Fitting a nanobody to a helical site on a prephenate/arogenate dehydrogenase

How can one binder satisfy a surface that mixes leucines, isoleucines and a tryptophan with histidines and charged groups? Oily side chains favour burial, while polar ones need partners to replace the water they lose. This mostly helical site belongs to a prephenate/arogenate dehydrogenase domain-containing protein from Planctomycetota. All structures and outcomes here come from computed predictions, not from measured affinities.

The target sequence is MLRRTPEEHDQALARTSHLPHLVAAALAGSLSEEDTELSATGLRDTTRIAAGDPSLWVPIFQHNSSAITTALARFQAQLEEFSDGLRRDDGCALQKLLEEAKRKRDGLG

The starting nanobody is QVQLQESGGGLVQPGGSLRLSCAASGTTLDDYPTGWYRQAPGKERELVASIEPVGYTEYAESVEGRFTISRDNVKNTLYLQMNSLKPEDTAMYYCRDDYYDSWGQGTQVTVSS

Modelled complex:
Amino acid sequence: MLRRTPEEHDQALARTSHLPHLVAAALAGSLSEEDTELSATGLRDTTRIAAGDPSLWVPIFQHNSSAITTALARFQAQLEEFSDGLRRDDGCALQKLLEEAKRKRDGLG
Amino acid sequence: QVQLQESGGGLVQPGGSLRLSCAASGTTLDDYPTGWYRQAPGKERELVASIEPVGYTEYAESVEGRFTISRDNVKNTLYLQMNSLKPEDTAMYYCRDDYYDSWGQGTQVTVSS
């Protein structure tokens, strides 16, 4: 049987839908007005879903906040690894992080 | 080439019912949150009902208990069952694909006494 419990669906959606939206919104929200005037294809692509309706998303975030918080913690740990690599000027660490991310992204198709 | 086509609107008396449909192509309604919106003359567009992939739903306070959103994943179609209609429900009703920021052209619902 391939059915999931509601909790299992909530955890899967937190990782695959809710967190991506939250991250895109956070990235867009971190920009200055000047940055948005100079935006490039990469910024537009990575923040596209932040154009979604806040009225739709706030209840989603509130309903699934526990699972989203767990998924967010994993993402924050990943960001810290990149930040550490940058602070240490560690090109080997940065290369490995980018290669693993590319491998996973390529698997999405 | 996301296409959303609403239908099912019309003129109805207070207390009546209507079922709206939104047929989608170029997108899949079952793997992203989506919903129905309405815009009355002179008012801002508002979210009326939403549904998540797992089937969890939310409603605007003004329609809770009267409206029901649902989805047919085989037909890739979103529905809004509207019961106990009031004149205040008179509006153009739209479905929206939040992922692609795409709207249908709308279907008019008019509730007149």

Numbering is sequential along each chain, with no antibody scheme. Mutations are always in the nanobody, whose binding loops are CDR1, CDR2 and CDR3. Each step is compared with the current lead, initially the starting design, and its mutations are dropped unless it takes over.

1. Consider T34S/Y56R. T34 in CDR1 grazes target L56, while Y56 in CDR2 packs against and hydrogen-bonds to target H63. Does the pair raise, lower or preserve predicted binding? It roughly preserves it. S34 still grazes target L56, and R56 rests on target H63 without the hydrogen bond, which suggests that bond is dispensable.

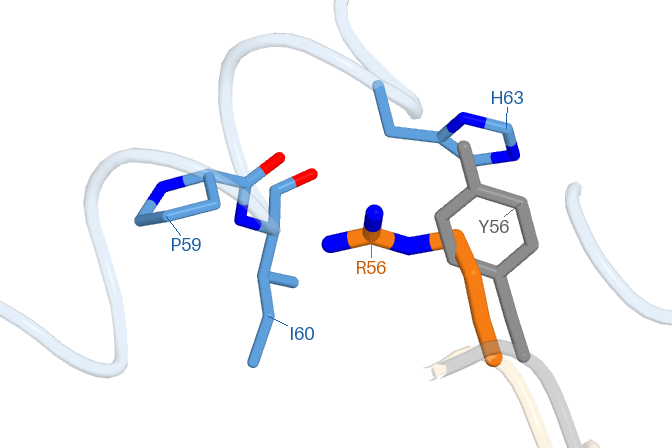
Y56R beside target P59, I60 and H63, with the old side chain gray, the new one orange and target residues blue. Only one of the repeated predictions is pictured each time, with dashes for its possible hydrogen bonds; the description keeps to bonds found in a majority of the models.

2. Is V54G/D98Y a predicted help, a hindrance or neither? V54 in CDR2 lies against target H9 and L13. D98 in CDR3 touches target G52 and L56 and hydrogen-bonds to target W57 and the D53 backbone. The pair is a major predicted hindrance, leaving no reliable binding pose. Glycine removes a hydrophobic side chain, and tyrosine may crowd a snug polar site.

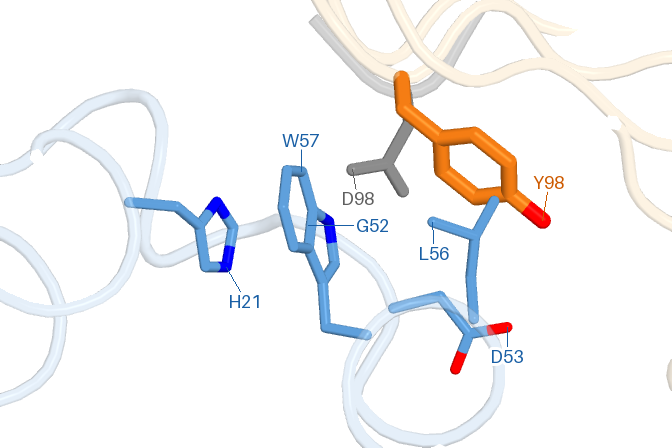
D98Y overlaid on the lead's pose, near target H21, G52, D53, L56 and W57.

3. P33 in CDR1 nestles against target L56, W57 and I60. Y99 in CDR3 contacts target R48 and I49, hydrogen-bonding to R48 through both backbone and side chain. How does P33D/Y99E change predicted affinity? It falls steeply, and the model cannot place the binder with confidence. Two carboxylates replacing rings probably suit these largely hydrophobic contacts poorly, even with an arginine nearby.

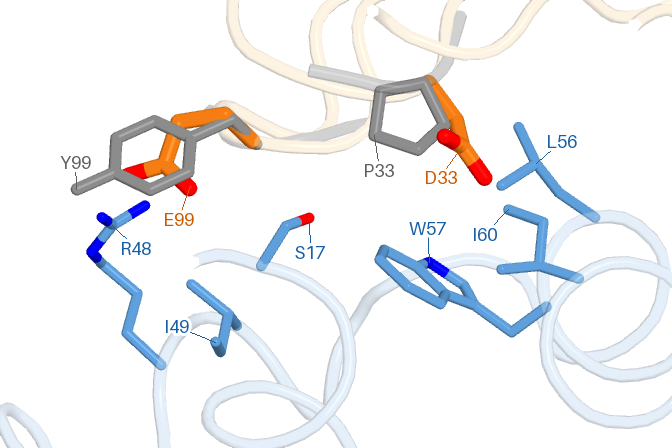
P33D/Y99E overlaid on the lead's pose, near target R48, I49, L56, W57 and I60.

4. Does Y32F/S50L/E52D/R96N favour or disfavour modelled binding? Y32 (CDR1) hydrogen-bonds to target H21 and leans on W57; E52 (CDR2) does likewise with target H18 and I60. S50 skims target L56, and R96 skims target A51, G52 and D53. The set strongly disfavours modelled binding, and no dependable pose emerges. Removing a hydroxyl and shortening an acid could cost both histidine bonds.

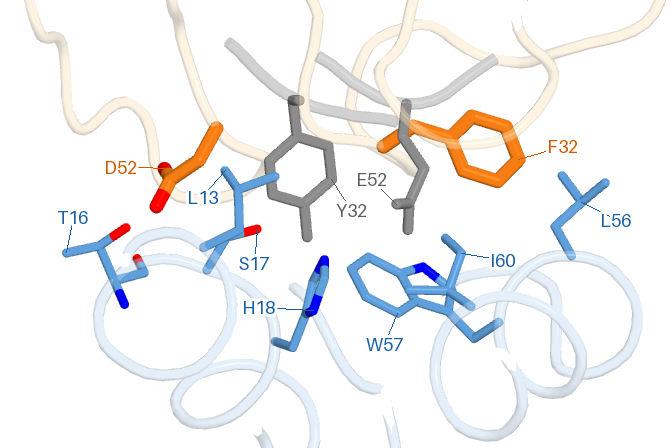
Y32F/E52D near target H18, W57 and I60.

5. T34 and R96 only brush the target's A51-to-L56 stretch. If T34E/R96H were the only difference from the current lead, would predicted binding remain the same? Yes, about the same. E34 grazes target L56, H96 makes no lasting contact, and binder Y56 loses its bond to target H63. Both mutated positions seem peripheral.

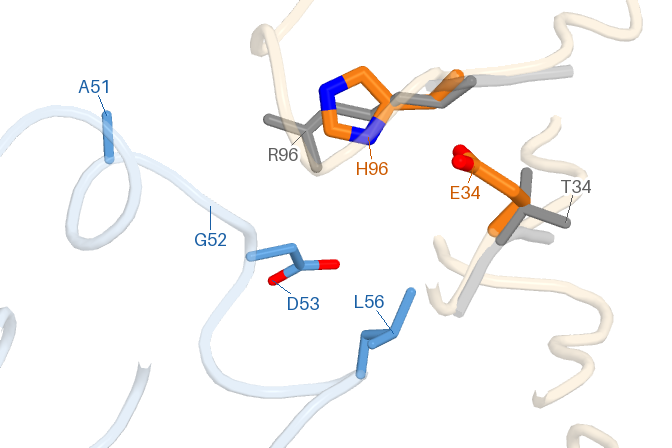
R96H/T34E near target A51, G52, D53 and L56.

6. Y32 engages target H21 and W57, while Y100 in CDR3 just reaches target R48. In the model, does Y32P/Y100F tighten or loosen the complex? It loosens it greatly, and the pose becomes uncertain. Proline is the likelier cause, since it removes both ring and hydroxyl and constrains the loop.

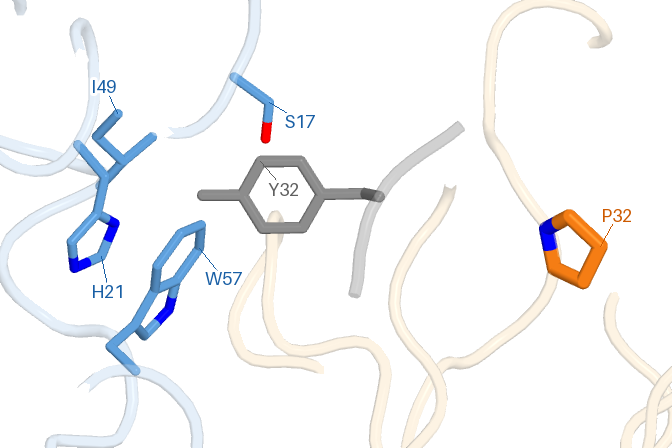
Y32P overlaid on the lead's pose, near target S17, H21, I49 and W57.

7. Consider P33Q/V54I/D98Y/Y99F. P33 and V54 supply packing, including on target I60 and L13, while D98 and Y99 hydrogen-bond to target D53, W57 and R48. Does predicted binding rise, fall or hold? It falls sharply, with no trustworthy pose. Isoleucine is a mild change, but the other three plausibly disturb neighbouring contacts across CDR1 and CDR3.

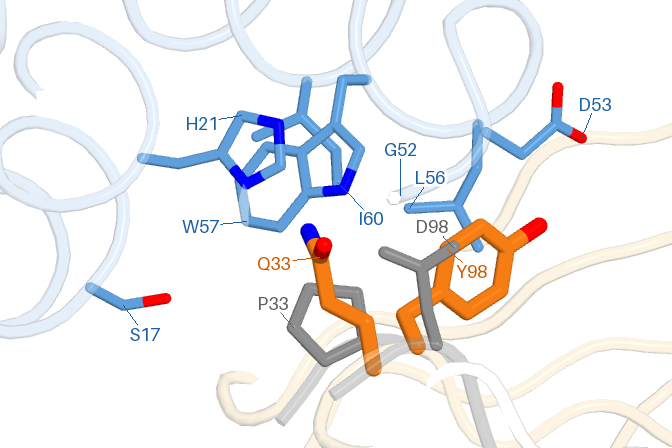
D98Y/P33Q overlaid on the lead's pose, near target D53, L56, W57 and I60.

8. What is your verdict on S50V/Y56L/D98N/Y99W: predicted help, hindrance or neither? S50 grazes target L56, Y56 meets target H63, D98 bonds to target D53 and W57, and Y99 to target R48. It is a large predicted hindrance, and the binder's placement is unresolved. Asparagine and tryptophan resemble the residues they replace but change the hydrogen-bonding groups, which may matter here.

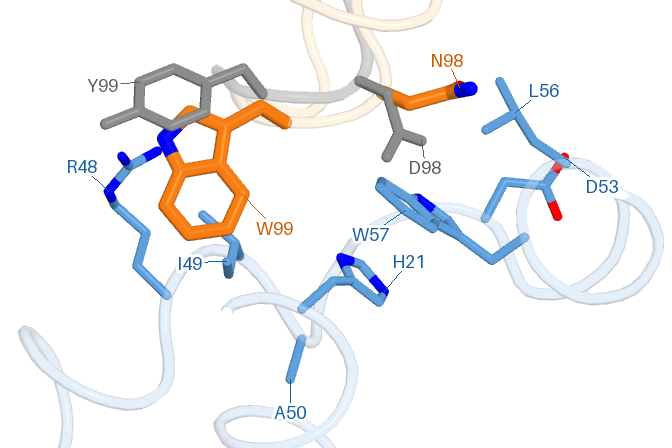
D98N/Y99W overlaid on the lead's pose, near target R48, I49, D53 and W57.

9. What happens to predicted affinity with T34I/E58D/R96F/D98T? T34 and R96 hardly touch the target, E58 in CDR2 rests on target P59, and D98 bonds to target D53 and W57. Predicted affinity drops a long way, without a credible pose. Threonine may be too short to reproduce the aspartate's bonds, though four changes cloud the cause.

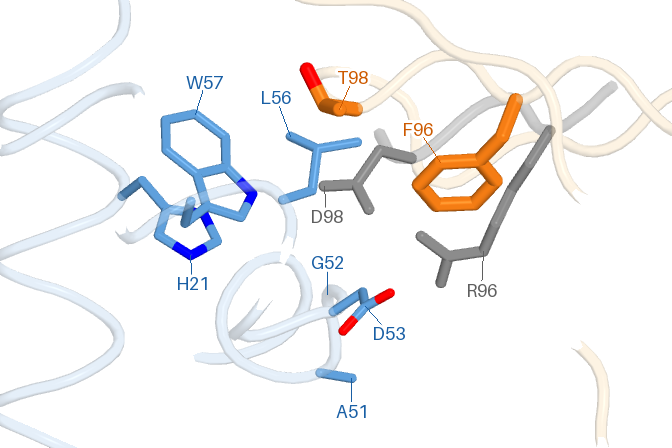
D98T/R96F near target A51, G52, D53, L56 and W57.

10. Does the model favour Y32E/G35A/E52N/D98S? G35 has no persistent target contact, while Y32, E52 and D98 hydrogen-bond to target H21, H18 and D53/W57, respectively. The set heavily disfavours predicted binding and yields no settled pose. The three replacements at bonding positions are still polar, so reach and geometry probably matter as well as polarity.

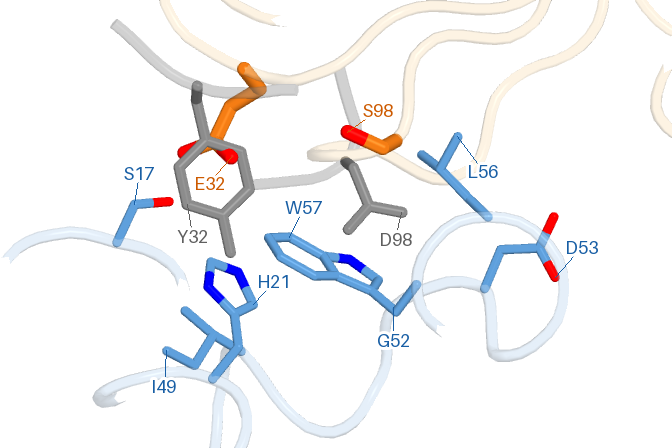
D98S/Y32E near target H21, D53, L56 and W57.

11. E52 reaches target H18 and I60, and R96 skirts target A51, G52 and D53. With only E52D/R96Y changed, would predicted binding stay the same? No, it would decrease, though less drastically than in step 10, and the pose is in doubt. Aspartate keeps the charge but may fall short of target H18; the tyrosine could also interfere.

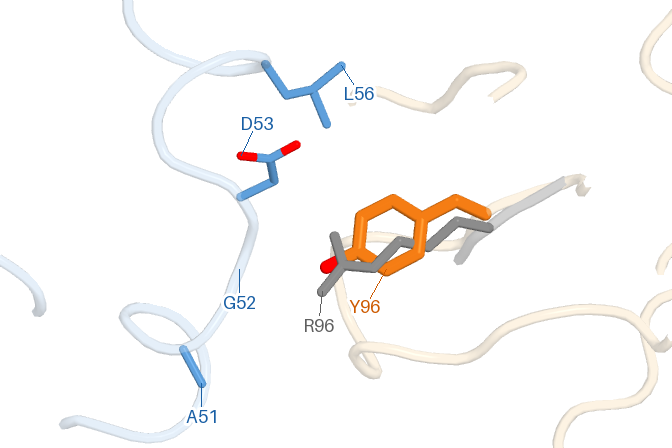
R96Y near target A51, G52, D53 and L56.

12. Does P33E/P53I/V54L/Y99V tighten or loosen the modelled complex? Binder P53 has no stable contact, P33 sits on target L56, W57 and I60, V54 on target H9 and L13, and Y99 on target R48 and I49. The complex loosens markedly, with no convincing pose. Charge against a hydrophobic patch and loss of the tyrosine ring are plausible reasons.

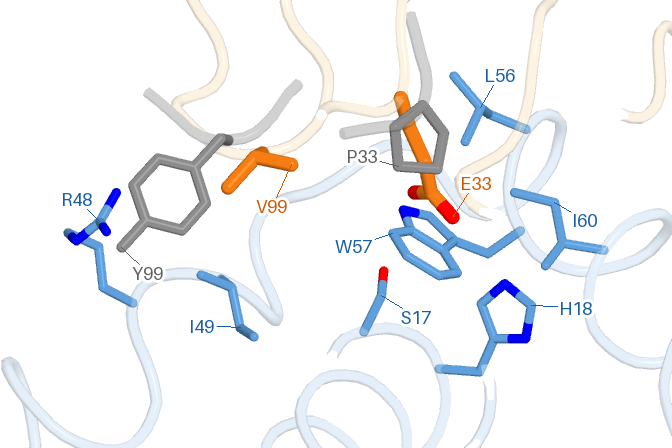
Y99V/P33E overlaid on the lead's pose, near target R48, I49, L56, W57 and I60.

13. Consider V54Y/Y100F. V54 contacts target H9 and L13, and Y100 grazes target R48. Does the pair raise, lower or preserve predicted binding? It raises it, and this design becomes the current lead. Both new residues keep the same partners, so the contacts alone do not explain the gain. Tyrosine may cover the histidine and leucine more fully than valine does.

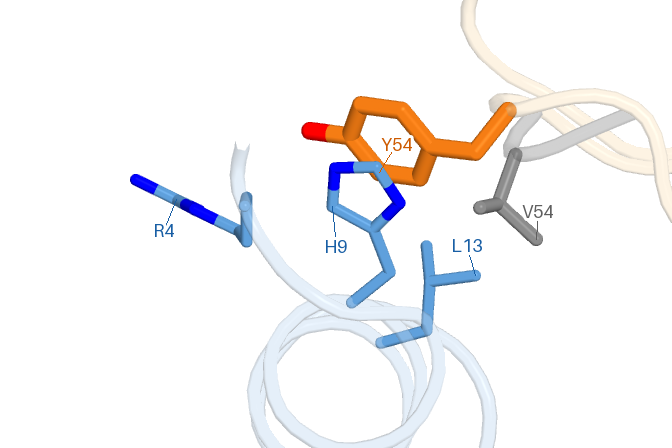
V54Y near target R4, H9 and L13.

14. In the current lead, Y32 packs against target W57, and Y54 against target H9 and L13. Is Y32L/Y54R a predicted help, a hindrance or neither? It is a severe hindrance in the model, which finds no secure pose. Two aromatic faces disappear, and arginine may fit poorly beside the target's leucine.

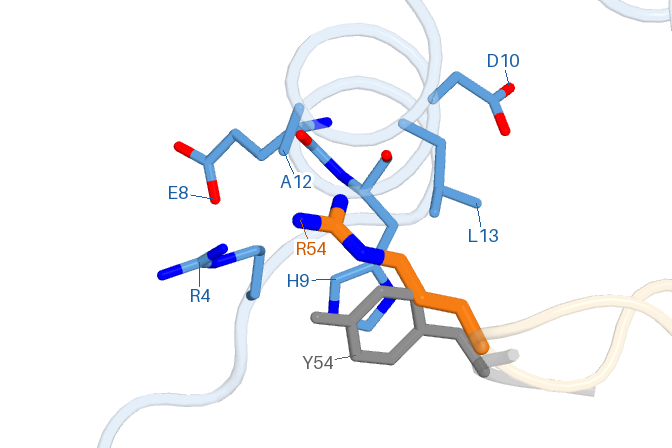
Y54R overlaid on the lead's pose, near target R4, H9, D10 and L13.

15. E58 rests on target P59, and R96 now hydrogen-bonds to the backbone of target A51. How does predicted affinity respond to E58F/R96H? It rises, and the pair joins the current lead. F58 spreads across target P59, I60 and H63, while H96 keeps no regular contact. Since R96H appeared in neutral step 5, a ring on this largely hydrophobic patch is the likelier source, though that is not isolated.

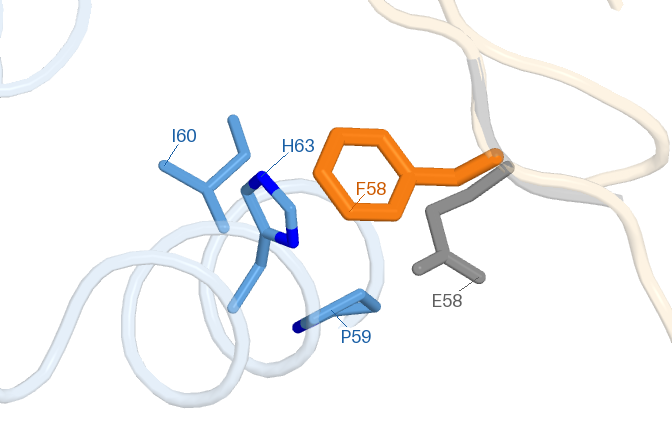
E58F near target P59, I60 and H63.

16. F58 covers target P59, I60 and H63, and D98 bonds to target D53 and W57. Does F58N/D98Y favour or disfavour predicted binding? It strongly disfavours it. N58 touches only target P59. Y98 bonds to target H21 and packs against H21, I49, G52, L56 and W57, but the aspartate's bonds vanish. Binder Y32 also leaves target W57, and Y99 loses its packing and side-chain bond with target R48. The new ring apparently gains contacts at its neighbours' expense.

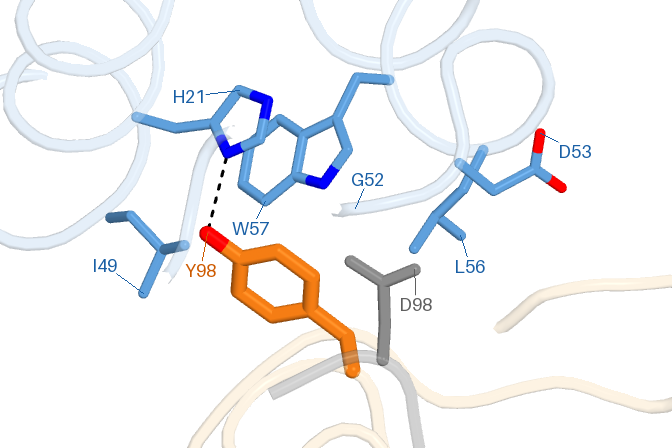
D98Y near target H21, I49, G52, D53, L56 and W57.

17. Y54 lies on target H9 and L13, and Y99 on target R48 and I49. Would Y54W/Y99H leave predicted binding unchanged? No, it would decrease substantially, with the docking left uncertain. Aromatic character alone seems insufficient: tryptophan may be too bulky, or histidine too short to bond as Y99 does.

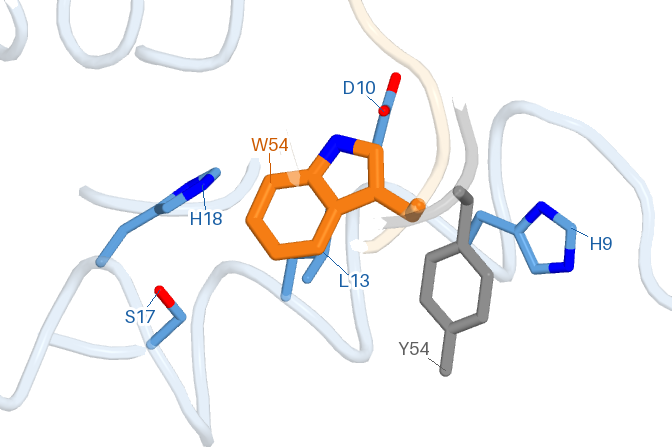
Y54W overlaid on the lead's pose, near target H9, L13, S17 and H18.

18. Is the modelled complex tighter or looser with E52Y/Y56S/Y99Q/F100E? E52 bonds to target H18, Y56 rests on target H63, Y99 bonds to target R48, and F100 grazes that arginine. It is much looser, and no pose is well supported. Three rings go and a bulky one replaces the bonding acid, probably disrupting both CDR2 and CDR3.

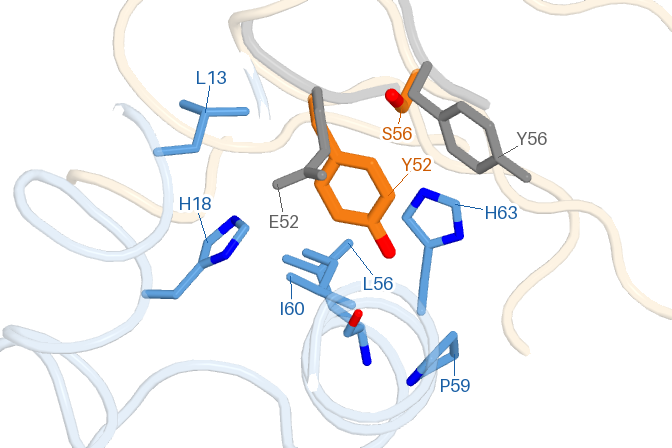
E52Y/Y56S overlaid on the lead's pose, near target H18, P59, I60 and H63.

19. Consider D30E/S50G/Y56W/T57A. D30 and T57 make no sustained contact, S50 skims target L56, and Y56 rests on target H63. Does the set raise, lower or preserve predicted binding? It raises it, and all four join the current lead. W56 spans target P59, I60 and H63, while F58 trades target H63 for L56. Binder Y32 regains its bond to target H21, and framework L47 picks up target S55. E30, G50 and A57 still touch little or nothing. Broader aromatic packing, perhaps eased by glycine, is a reasonable explanation, but no mutation can take sole credit.

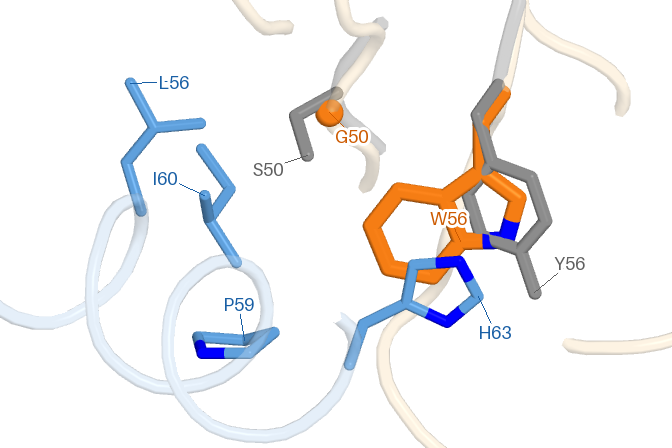
Y56W/S50G near target L56, P59, I60 and H63.

The best design overall carries D30E/S50G/V54Y/Y56W/T57A/E58F/R96H/Y100F. Its modelled interface is confident, and its predicted binding is far better than the start's.

Its sequence is QVQLQESGGGLVQPGGSLRLSCAASGTTLEDYPTGWYRQAPGKERELVAGIEPYGWAFYAESVEGRFTISRDNVKNTLYLQMNSLKPEDTAMYYCHDDYFDSWGQGTQVTVSS

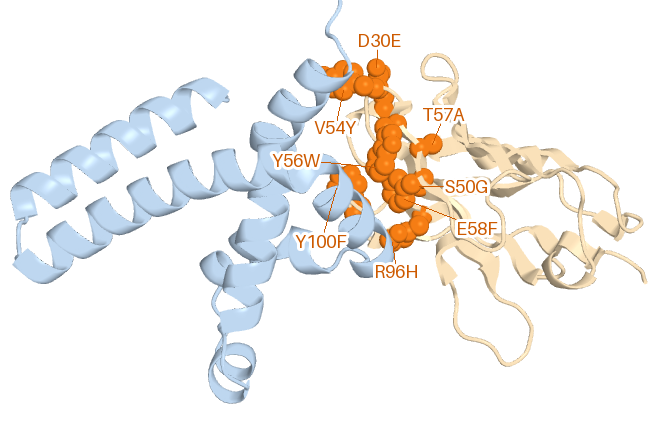
The final complex, with the target pale blue, the binder pale orange and side chains that differ from the start as orange spheres.

What does this target want? The predictions favour aromatic packing from CDR2: W56 and F58 over the surface formed by target L56, P59, I60 and H63, and Y54 on target H9 and L13, with binder P53 also touching L13. They favour keeping compact, nonpolar P33 against target L56, W57 and I60. The polar contacts appear to need a precise fit: Y32 with target H21, E52 with target H18, D98 with target W57 and the D53 backbone, and Y99 with target R48. Framework Y37, bonded to target D53, and L47, on target S55 and L56, contribute contacts but go untested.

Binder positions 34 and 96 tolerate some change. The predictions argue against charge or polarity at 33, bulk at 98, a shorter acid at 52 and replacing the tyrosines at 32 and 99. Because every step combines mutations, these preferences remain inferences.